The target was the Nop domain of Xenopus laevis Prp31, a protein of the spliceosome's U4/U6 small nuclear ribonucleoprotein. The site was a mostly helical surface, with a hydrophobic patch amid charged, largely basic residues.

Target sequence: IAPNLSIIVGASTAAKIMGIAGGLTNLSKMPACNVMLLGAQRKTLTGFSSTSVLPHTGYIYHSEIVQSLPSDLHRKAARLVSAKCTLASRVDSFHENPEGKIGYDLKEEIERKFDKWQE

Starting nanobody: EVQLVESGGGVVQPGGSLRLSCAASGFTFSSYFEYWYRQAAGIERELIASIHKKDYTNYVDSVKGRFTISRDNSENTMYLQMNSLRAEDTGLYYCAKHVESDDDDDDYDDYDDYWGQGTLVTVSS

Folding the sequences together gives this model.
Amino acid sequence: IAPNLSIIVGASTAAKIMGIAGGLTNLSKMPACNVMLLGAQRKTLTGFSSTSVLPHTGYIYHSEIVQSLPSDLHRKAARLVSAKCTLASRVDSFHENPEGKIGYDLKEEIERKFDKWQE
Amino acid sequence: EVQLVESGGGVVQPGGSLRLSCAASGFTFSSYFEYWYRQAAGIERELIASIHKKDYTNYVDSVKGRFTISRDNSENTMYLQMNSLRAEDTGLYYCAKHVESDDDDDDYDDYDDYWGQGTLVTVSS
């Protein structure tokens, strides 16, 4: 399926972004800024919205890896994670990396950046 | 400015070989992945090979064993060695680079792909 992508954002988020993108190949062609917006909700037309949805927040913003940080870092984290997801989806599109080695390397780089941001 | 220029395309007979080059110029950010894409007439551009910053490579099945991606960081150049060329390999070949800043700067506006203009490869007898 998409082992490198799933290692970064988890199987649930990976399935959601692949689904809305129309498959792994389509996802792999998207720039990171578009990947970050996958699943973003538009404001409802009702006079009172019962949901408090931040603009430009999609599935990756709400993923566990992003949400694990303090809230002031969530948008910055979503940008980084989305860029790594673009790379992981390209790796997965070759179907040569079922063990997810590149996904682990990408996740480790994400975590190192997260640590630096919180020094 | 970062600029990518492909070269090495041309006309070759089936079974022949070509070596494509992708020369990069401008300020160099760390490239995370470098890629070759190709586009045959009437078909969407296809990712065919990639090389990771740690030199891990990937290939699509249609070129595996025949094409080799490599790079020379001292020359800031990436290569695609194409052997055993077939008529279906005909197309416009593009190089691309995904670059990221590795510094501790808080500004993360460097998540971009840069593309070359392409070099034409024609395989015909």
């Amino acid at each position: 399926i998409a082992p490198n992508l799933s290692i970064i954002v988890g199987a649930s988020t990976a399935a959601k972004i692949m689904g809305i993108a129309g498959g792994l190949t389509n996802l792999s062609k998207m720039p990171a800024c578009n990947v970050m917006l996958l699943g973003a909700q538009r404001k409802t037309l009702t006079g009172f919205s019962s949901t408090s949805v931040l603009p430009h927040t999609g599935y990756i913003y709400h993923s566990e890896i992003v949400q694990s940080l303090p809230s002031d870092l969530h948008r910055k984290a979503a940008r980084l994670v989305s860029a790594k997801c673009t790379l992981a989806s390209r790796v997965d599109s070759f179907h040569e990396n079922p063990e997810g080695k590149i996904g682990y390397d990408l996740k480790e780089e994400i975590e190192r950046k997260f640590d630096k941001w919180q020094e | 400015e970062v600029q990518l220029v492909e070269s090495g395309g041309g006309v070759v007979q089936p079974g022949g070989s070509l070596r494509l080059s992708c020369a990069a110029s401008g300020f160099t950010f760390s490239s995370y992945f470098e890629y070759w894409y190709r586009q045959a007439a009437g078909i969407e551009r296809e990712l065919i090979a990639s090389i990771h910053k740690k030199d891990y490579t990937n290939y699509v099945d249609s070129v595996k064993g025949r094409f080799t991606i490599s790079r020379d960081n001292s020359e800031n150049t990436m290569y695609l060695q194409m052997n055993s060329l077939r008529a279906e390999d005909t197309g416009l070949y593009y190089c691309a680079k995904h670059v990221e800043s590795d510094d501790d700067d808080d500004d993360y506006d460097d998540y971009d792909d840069y593309w070359g203009q392409g070099t034409l490869v024609t395989v015909s007898s």

Structures and binding outcomes alike were computed with a model, and none was measured. Numbering is sequential along each chain rather than by an antibody scheme.

At the start, binder Y32, F33 and H98 gathered around target L87, while binder Y35 and D113 held target R90. Binder L47, S50, N58 and V60 surrounded target F94, and the acidic CDR3 loop met several target lysines. Each mutant was built from the running best and compared with it.

H98F+Y108N ranked worse than the start. In CDR3, F98 kept the histidine's contact with target L87 and added target A32 and A83. However, N108 gave up the tyrosine's packing on target K76 and W117 and its hydrogen bond to the latter, which may have outweighed that gain.

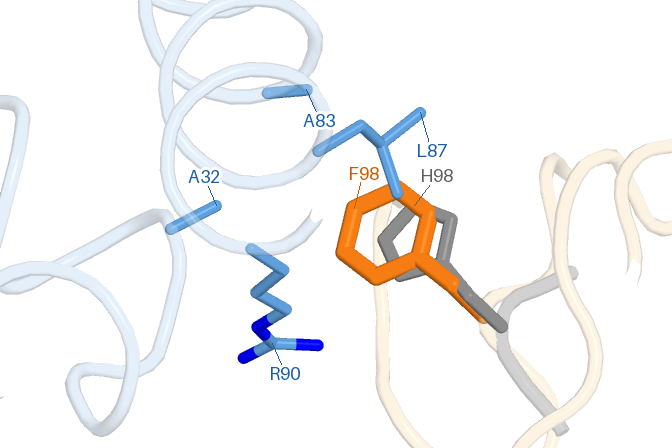
H98F near target A32, A83, L87 and R90, with the old side chain gray, the new one orange and target residues blue. In every panel, a dashed line is a polar contact in that particular model; the text counts only contacts that most of the models share.

Y32Q+H98F+Y108N ranked better and became the running best. It differed from the previous mutant only by Y32Q, so this CDR1 edit made the difference in that background. Glutamine kept the hydrogen bond to target E109 but shed the ring's packing on target L87, L106 and E109. A slimmer residue may have fitted better with F98 also lying against target L87.

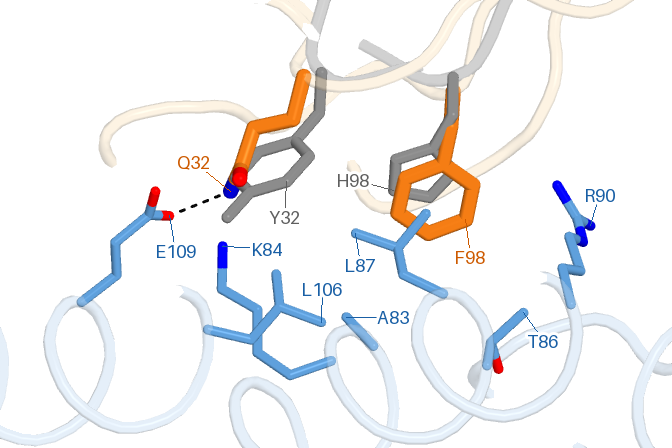
Y32Q and H98F among target A83, K84, L87, L106 and E109.

F33M+D107Y was a poorer predicted binder. In CDR1, methionine retained the phenylalanine's contact with target L87 but lost target V91. In CDR3, Y107 reached target R79 where aspartate had no stable partner, though removing a negative charge beside this basic surface may have been costly.

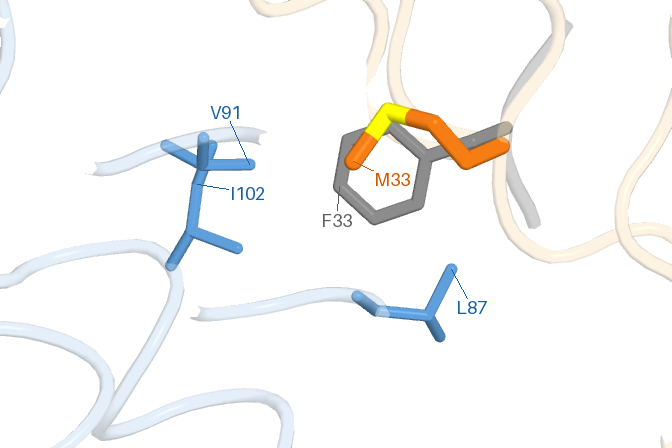
F33M beside target L87, V91 and I102.

Q32Y+F98L+D104E was predicted to be severely damaging. Binder Q32 had bonded to target E109, F98 had covered target A83 and L87, and D104 had lacked a lasting contact. The model could not place this mutant reliably, so no new contacts were available to explain the drop.

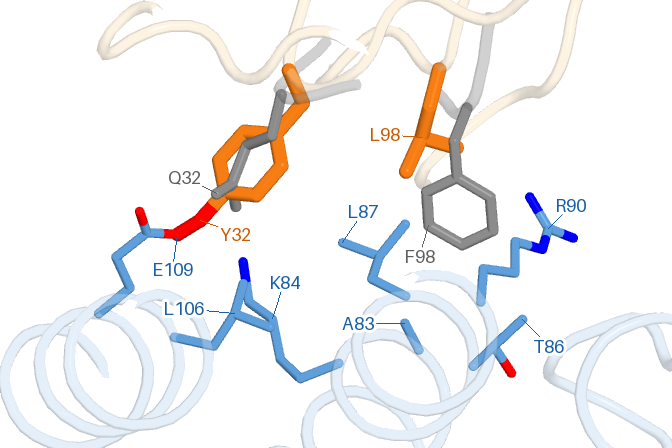
Q32Y and F98L with target A83, L87, L106 and E109.

D107E+D109Q was predicted to diminish binding. In CDR3, E107 only grazed target R79, while position 109 traded a faint touch on that arginine for packing on target K76. Elsewhere, the salt bridge from binder E44 to target K29 and the bond from binder Q32 to target E109 disappeared, possibly contributing.

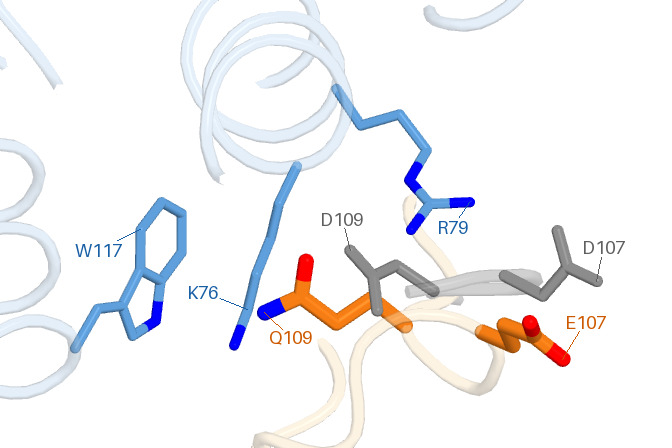
D109Q and D107E near target K76, R79 and W117.

F33A+N108Y was predicted to be tolerated, leaving the running best unchanged. Alanine surrendered most of the packing on target L87 and V91, and Y108 found no stable partner. Binder H52 gained contacts with target V91 and I102, perhaps compensating for the missing ring.

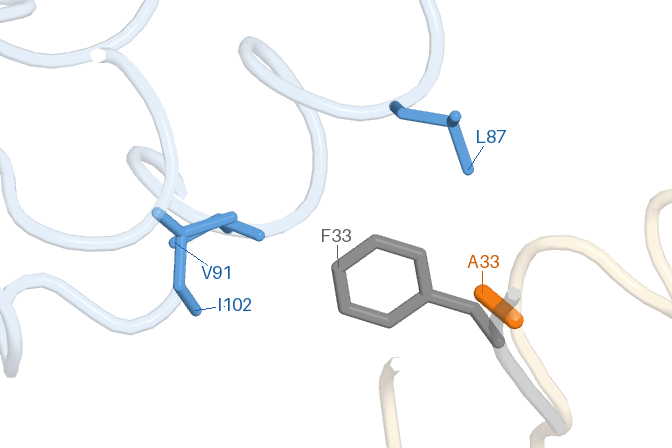
F33A facing target L87, V91 and I102.

S30T+F33A also ranked about level and was not kept. Binder position 30 had no lasting target contact as either residue, and H52 again met target V91 and I102. Together, these two mutants suggested that the F33 ring was dispensable.

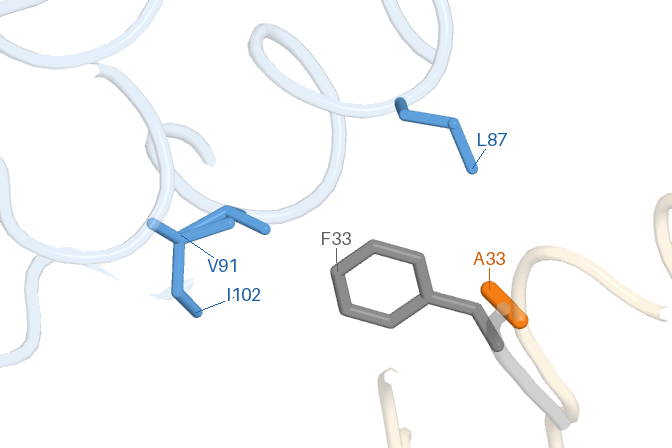
F33A with target L87, V91 and I102.

F33L+F98L was less likely to bind, by the model. L33 preserved contact with target L87 and V91, whereas L98 kept target L87 but exchanged target A83 for T86. A flat ring at 98 may have suited this helix face better than a branched chain, although neither edit was tested alone.

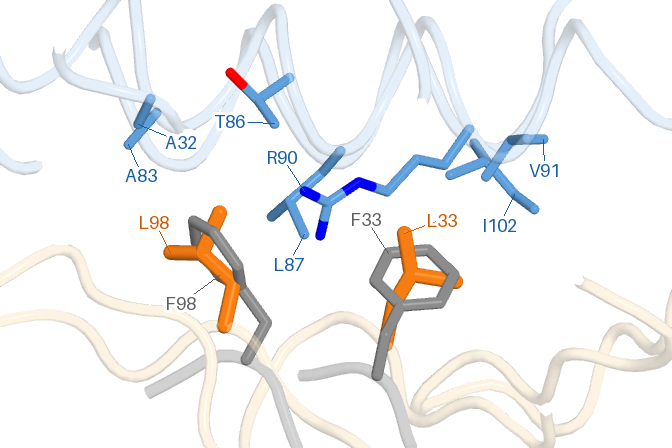
F98L and F33L around target A83, T86, L87 and V91.

Q32S+N108Y ranked far worse. Serine lost the hydrogen bond to target E109 and only brushed target L87, while Y108 settled against target R79. Binder Y56 also let go of target K101. Since N108Y had appeared in a tolerated mutant, the small, polar serine was the likelier cause.

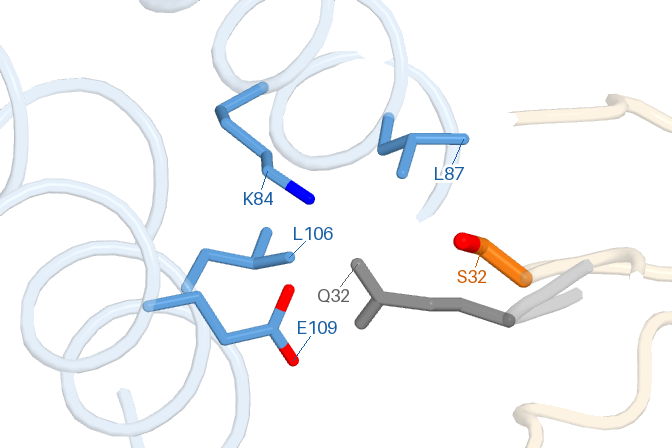
Q32S near target K84, L87, L106 and E109.

Q32T+D109Q was predicted to boost binding slightly and was carried forward. Threonine replaced the bond to target E109 with light touches on target K84, L87, L106 and E109, so that bond appeared unnecessary. Where aspartate had skimmed target R79, Q109 lay against target K76 and R79 and hydrogen-bonded to the lysine's backbone. That may have helped, but D109Q had fared worse alongside D107E.

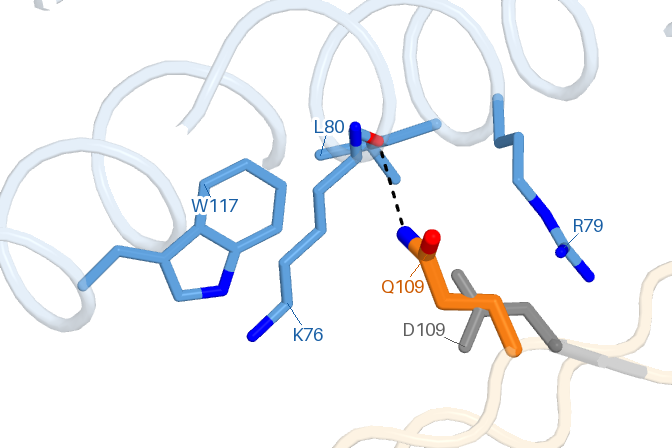
D109Q beside target K76, R79, L80 and W117.

F33S+N108Y was predicted to be damaging. Serine largely abandoned the ring's contacts with target L87, V91 and I102, although the previously unengaged position 108 now met target R75 and R79. Binder Y35 also lost its bond to target R90. Given the tolerance of alanine, a hydroxyl facing this hydrophobic patch seemed a likelier problem than small size.

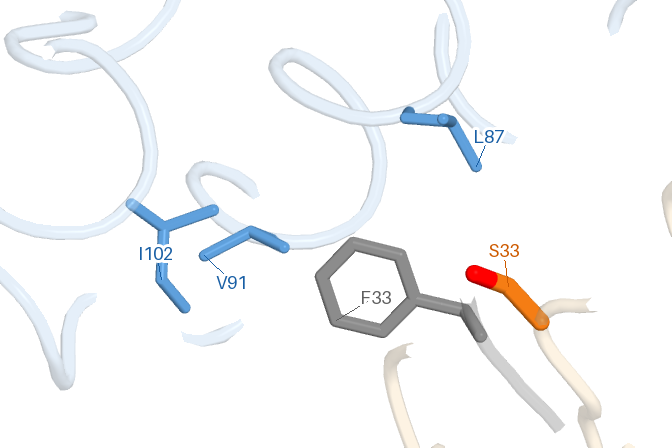
F33S facing target L87, V91 and I102.

N108Y+D112N ranked slightly better and became the running best. Neither CDR3 position held the target steadily before or after. The effect may have come through loop shape, since binder D104 and D106 gained backbone hydrogen bonds with target K76, and D104 reached target W117.

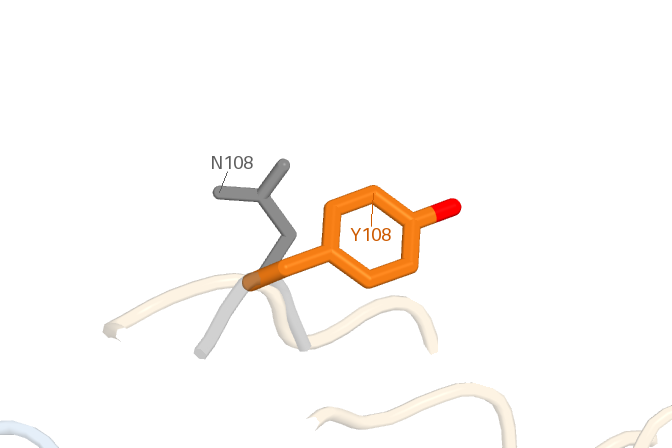
N108Y, with no target residue close enough to draw.

F33Y+K54G+Q109G was a much poorer predicted binder. Y33 stayed on target L87 but left target V91 and I102 for L106 and E109. G54 in CDR2 lost the salt bridge to target D105, and G109 lost the hold on target K76. The glycines may also have loosened their loops, but the three effects could not be separated.

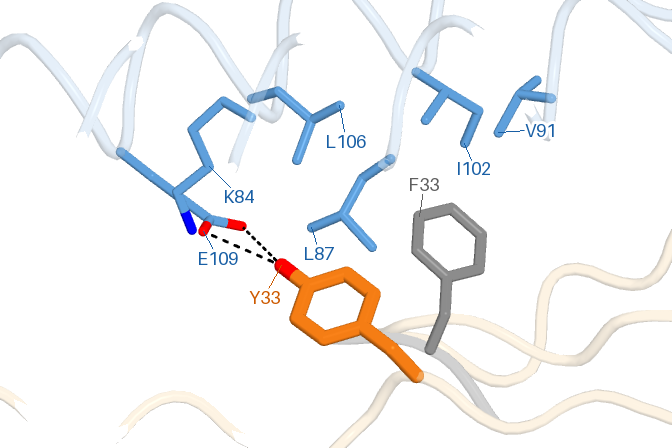
F33Y among target L87, V91, I102, L106 and E109.

F33M+Y59F left predicted binding about unchanged and was not adopted. Methionine covered target L87 and V91, with binder H52 taking over target I102. In CDR2, position 59 bonded to target E96 through its backbone, which plausibly made the hydroxyl expendable. This result cast suspicion on D107Y in the earlier F33M mutant.

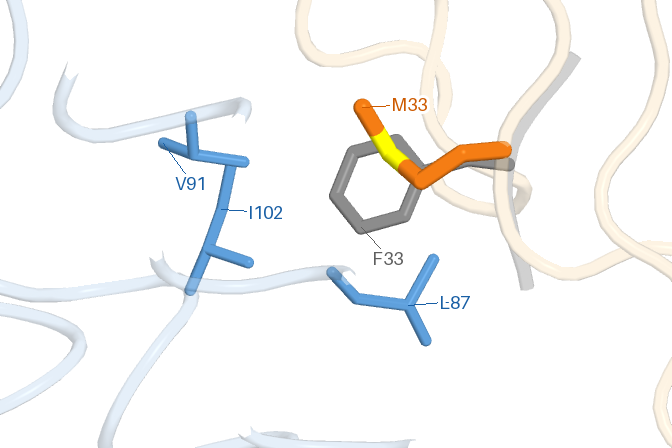
F33M near target L87, V91 and I102.

T32I+K54A+D106Y was predicted to be tolerated but did not displace the running best. Isoleucine only brushed target L87, on which threonine had by then settled. A54 lost the salt bridge to target D105, and Y106 lost the backbone bond to target K76. Either these links mattered little, or new contacts compensated, including binder F98 against target A32 and T86.

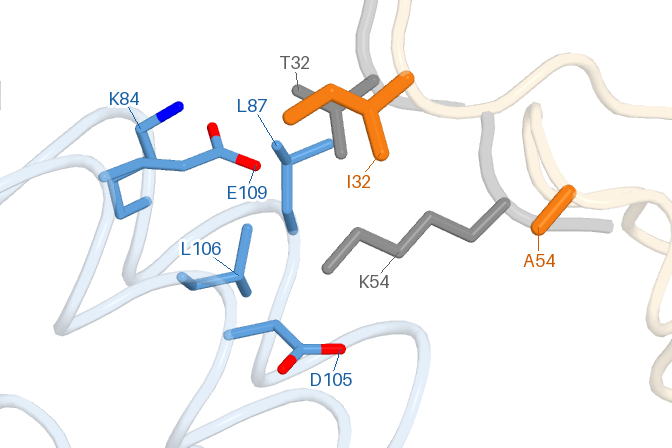
T32I and K54A with target K84, L87, D105, L106 and E109.

T32Q+F33P+Y56R ranked about the same and was set aside. Q32 lost contact with target L87, while proline kept only that member of the ring's partners. In CDR2, R56 packed on target K101 and I102 as tyrosine had. Its salt bridge to target D105 may have balanced repulsion from target K101, formerly a hydrogen-bond partner.

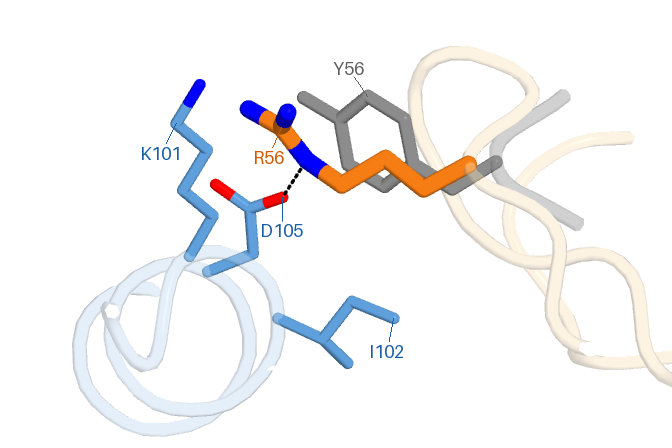
Y56R beside target K101, I102 and D105.

D107Q+D113E was predicted to diminish binding sharply. Binder position 107 went from grazing target K76 to a backbone bond with target R79, and E113 retained the salt bridge to target R90. Elsewhere, binder F33 lost target V91 and binder F98 lost target A83. The longer acid may have shifted the central packing, or the missing charge at 107 may have mattered.

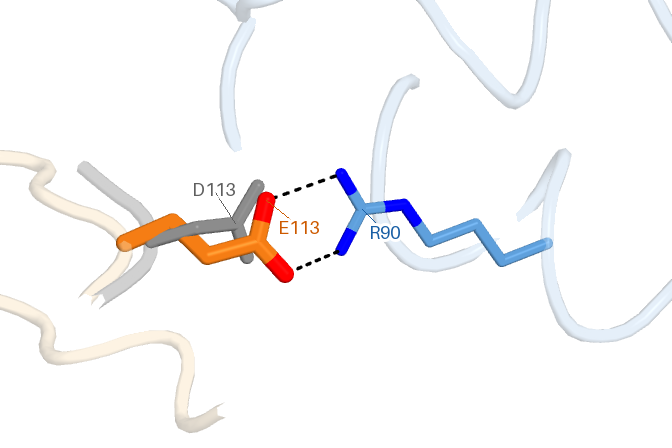
D113E opposite target R90.

F29Y+S31P was predicted to be slightly advantageous and was kept. Neither CDR1 position had a persistent target contact in either form. Proline may have stiffened the loop, but the contacts offered no direct explanation. In CDR3, D107 gained a salt bridge to target K76 as D104 released that lysine.

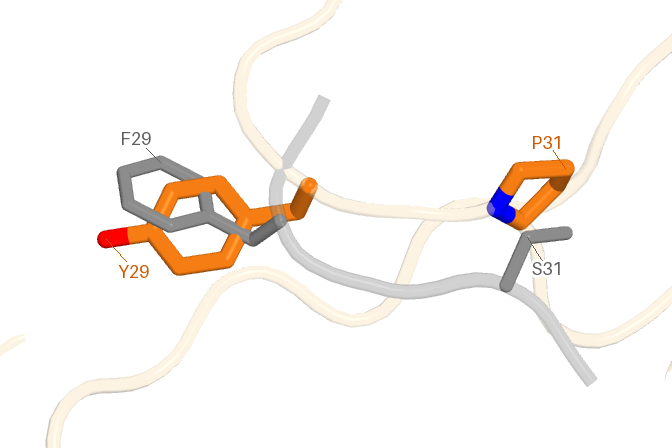
F29Y and S31P, with no target residue near enough to draw.

Y35W+Y59R+Y111Q was far less likely to bind, by the model. W35 in CDR1 lay against target L87 and R90 but lacked the tyrosine's hydrogen bond to the arginine. Q111 in CDR3 kept target A83 and bonded to the backbone of target R79, but lost the ring's packing on target R79 and L80. R59 preserved the backbone bond to target E96, making the other two edits likelier causes.

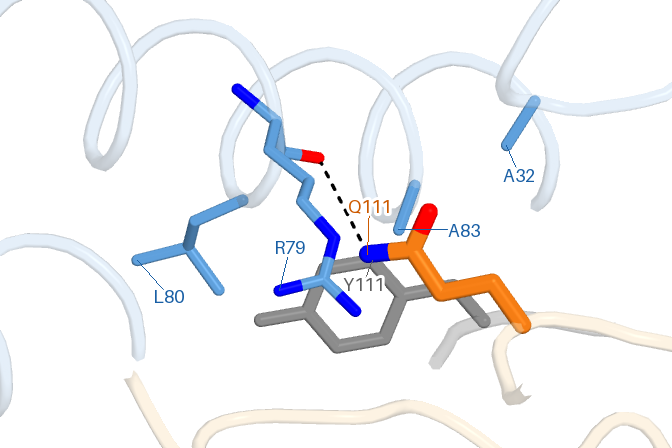
Y111Q near target A32, R79, L80 and A83.

The overall best design carried F29Y+S31P+Y32T+H98F+D109Q+D112N, with position 108 restored to tyrosine. It ranked far better than the start, and its interface was predicted with confidence.

Final sequence: EVQLVESGGGVVQPGGSLRLSCAASGFTYSPTFEYWYRQAAGIERELIASIHKKDYTNYVDSVKGRFTISRDNSENTMYLQMNSLRAEDTGLYYCAKFVESDDDDDDYQDYNDYWGQGTLVTVSS

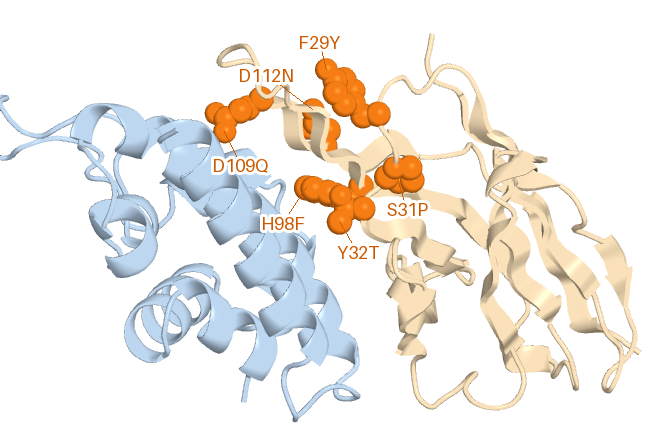
The final complex, with the target pale blue, the binder pale orange and side chains that differ from the start as orange spheres.

Overall, the predictions favored hydrophobic cover over target A83, L87 and V91, with phenylalanine at binder 98 and a medium-sized residue such as threonine at 32. Binder 33 accepted alanine, methionine or proline in some combinations. The favored design held target R90 with binder Y35 and D113, and enclosed target F94 with binder L47, S50, N58 and V60, a group that was never varied. Along target K76, R79 and L80, it placed binder D107, Q109 and aromatic Y111 within a still acidic CDR3.

The changes to avoid were inferred from combined edits. The predictions disfavored mutants with serine or tyrosine at binder 32 or 33, leucine at 98, glycines at 54 and 109 together, or any tested replacement of binder Y35, D107, Y111 or D113.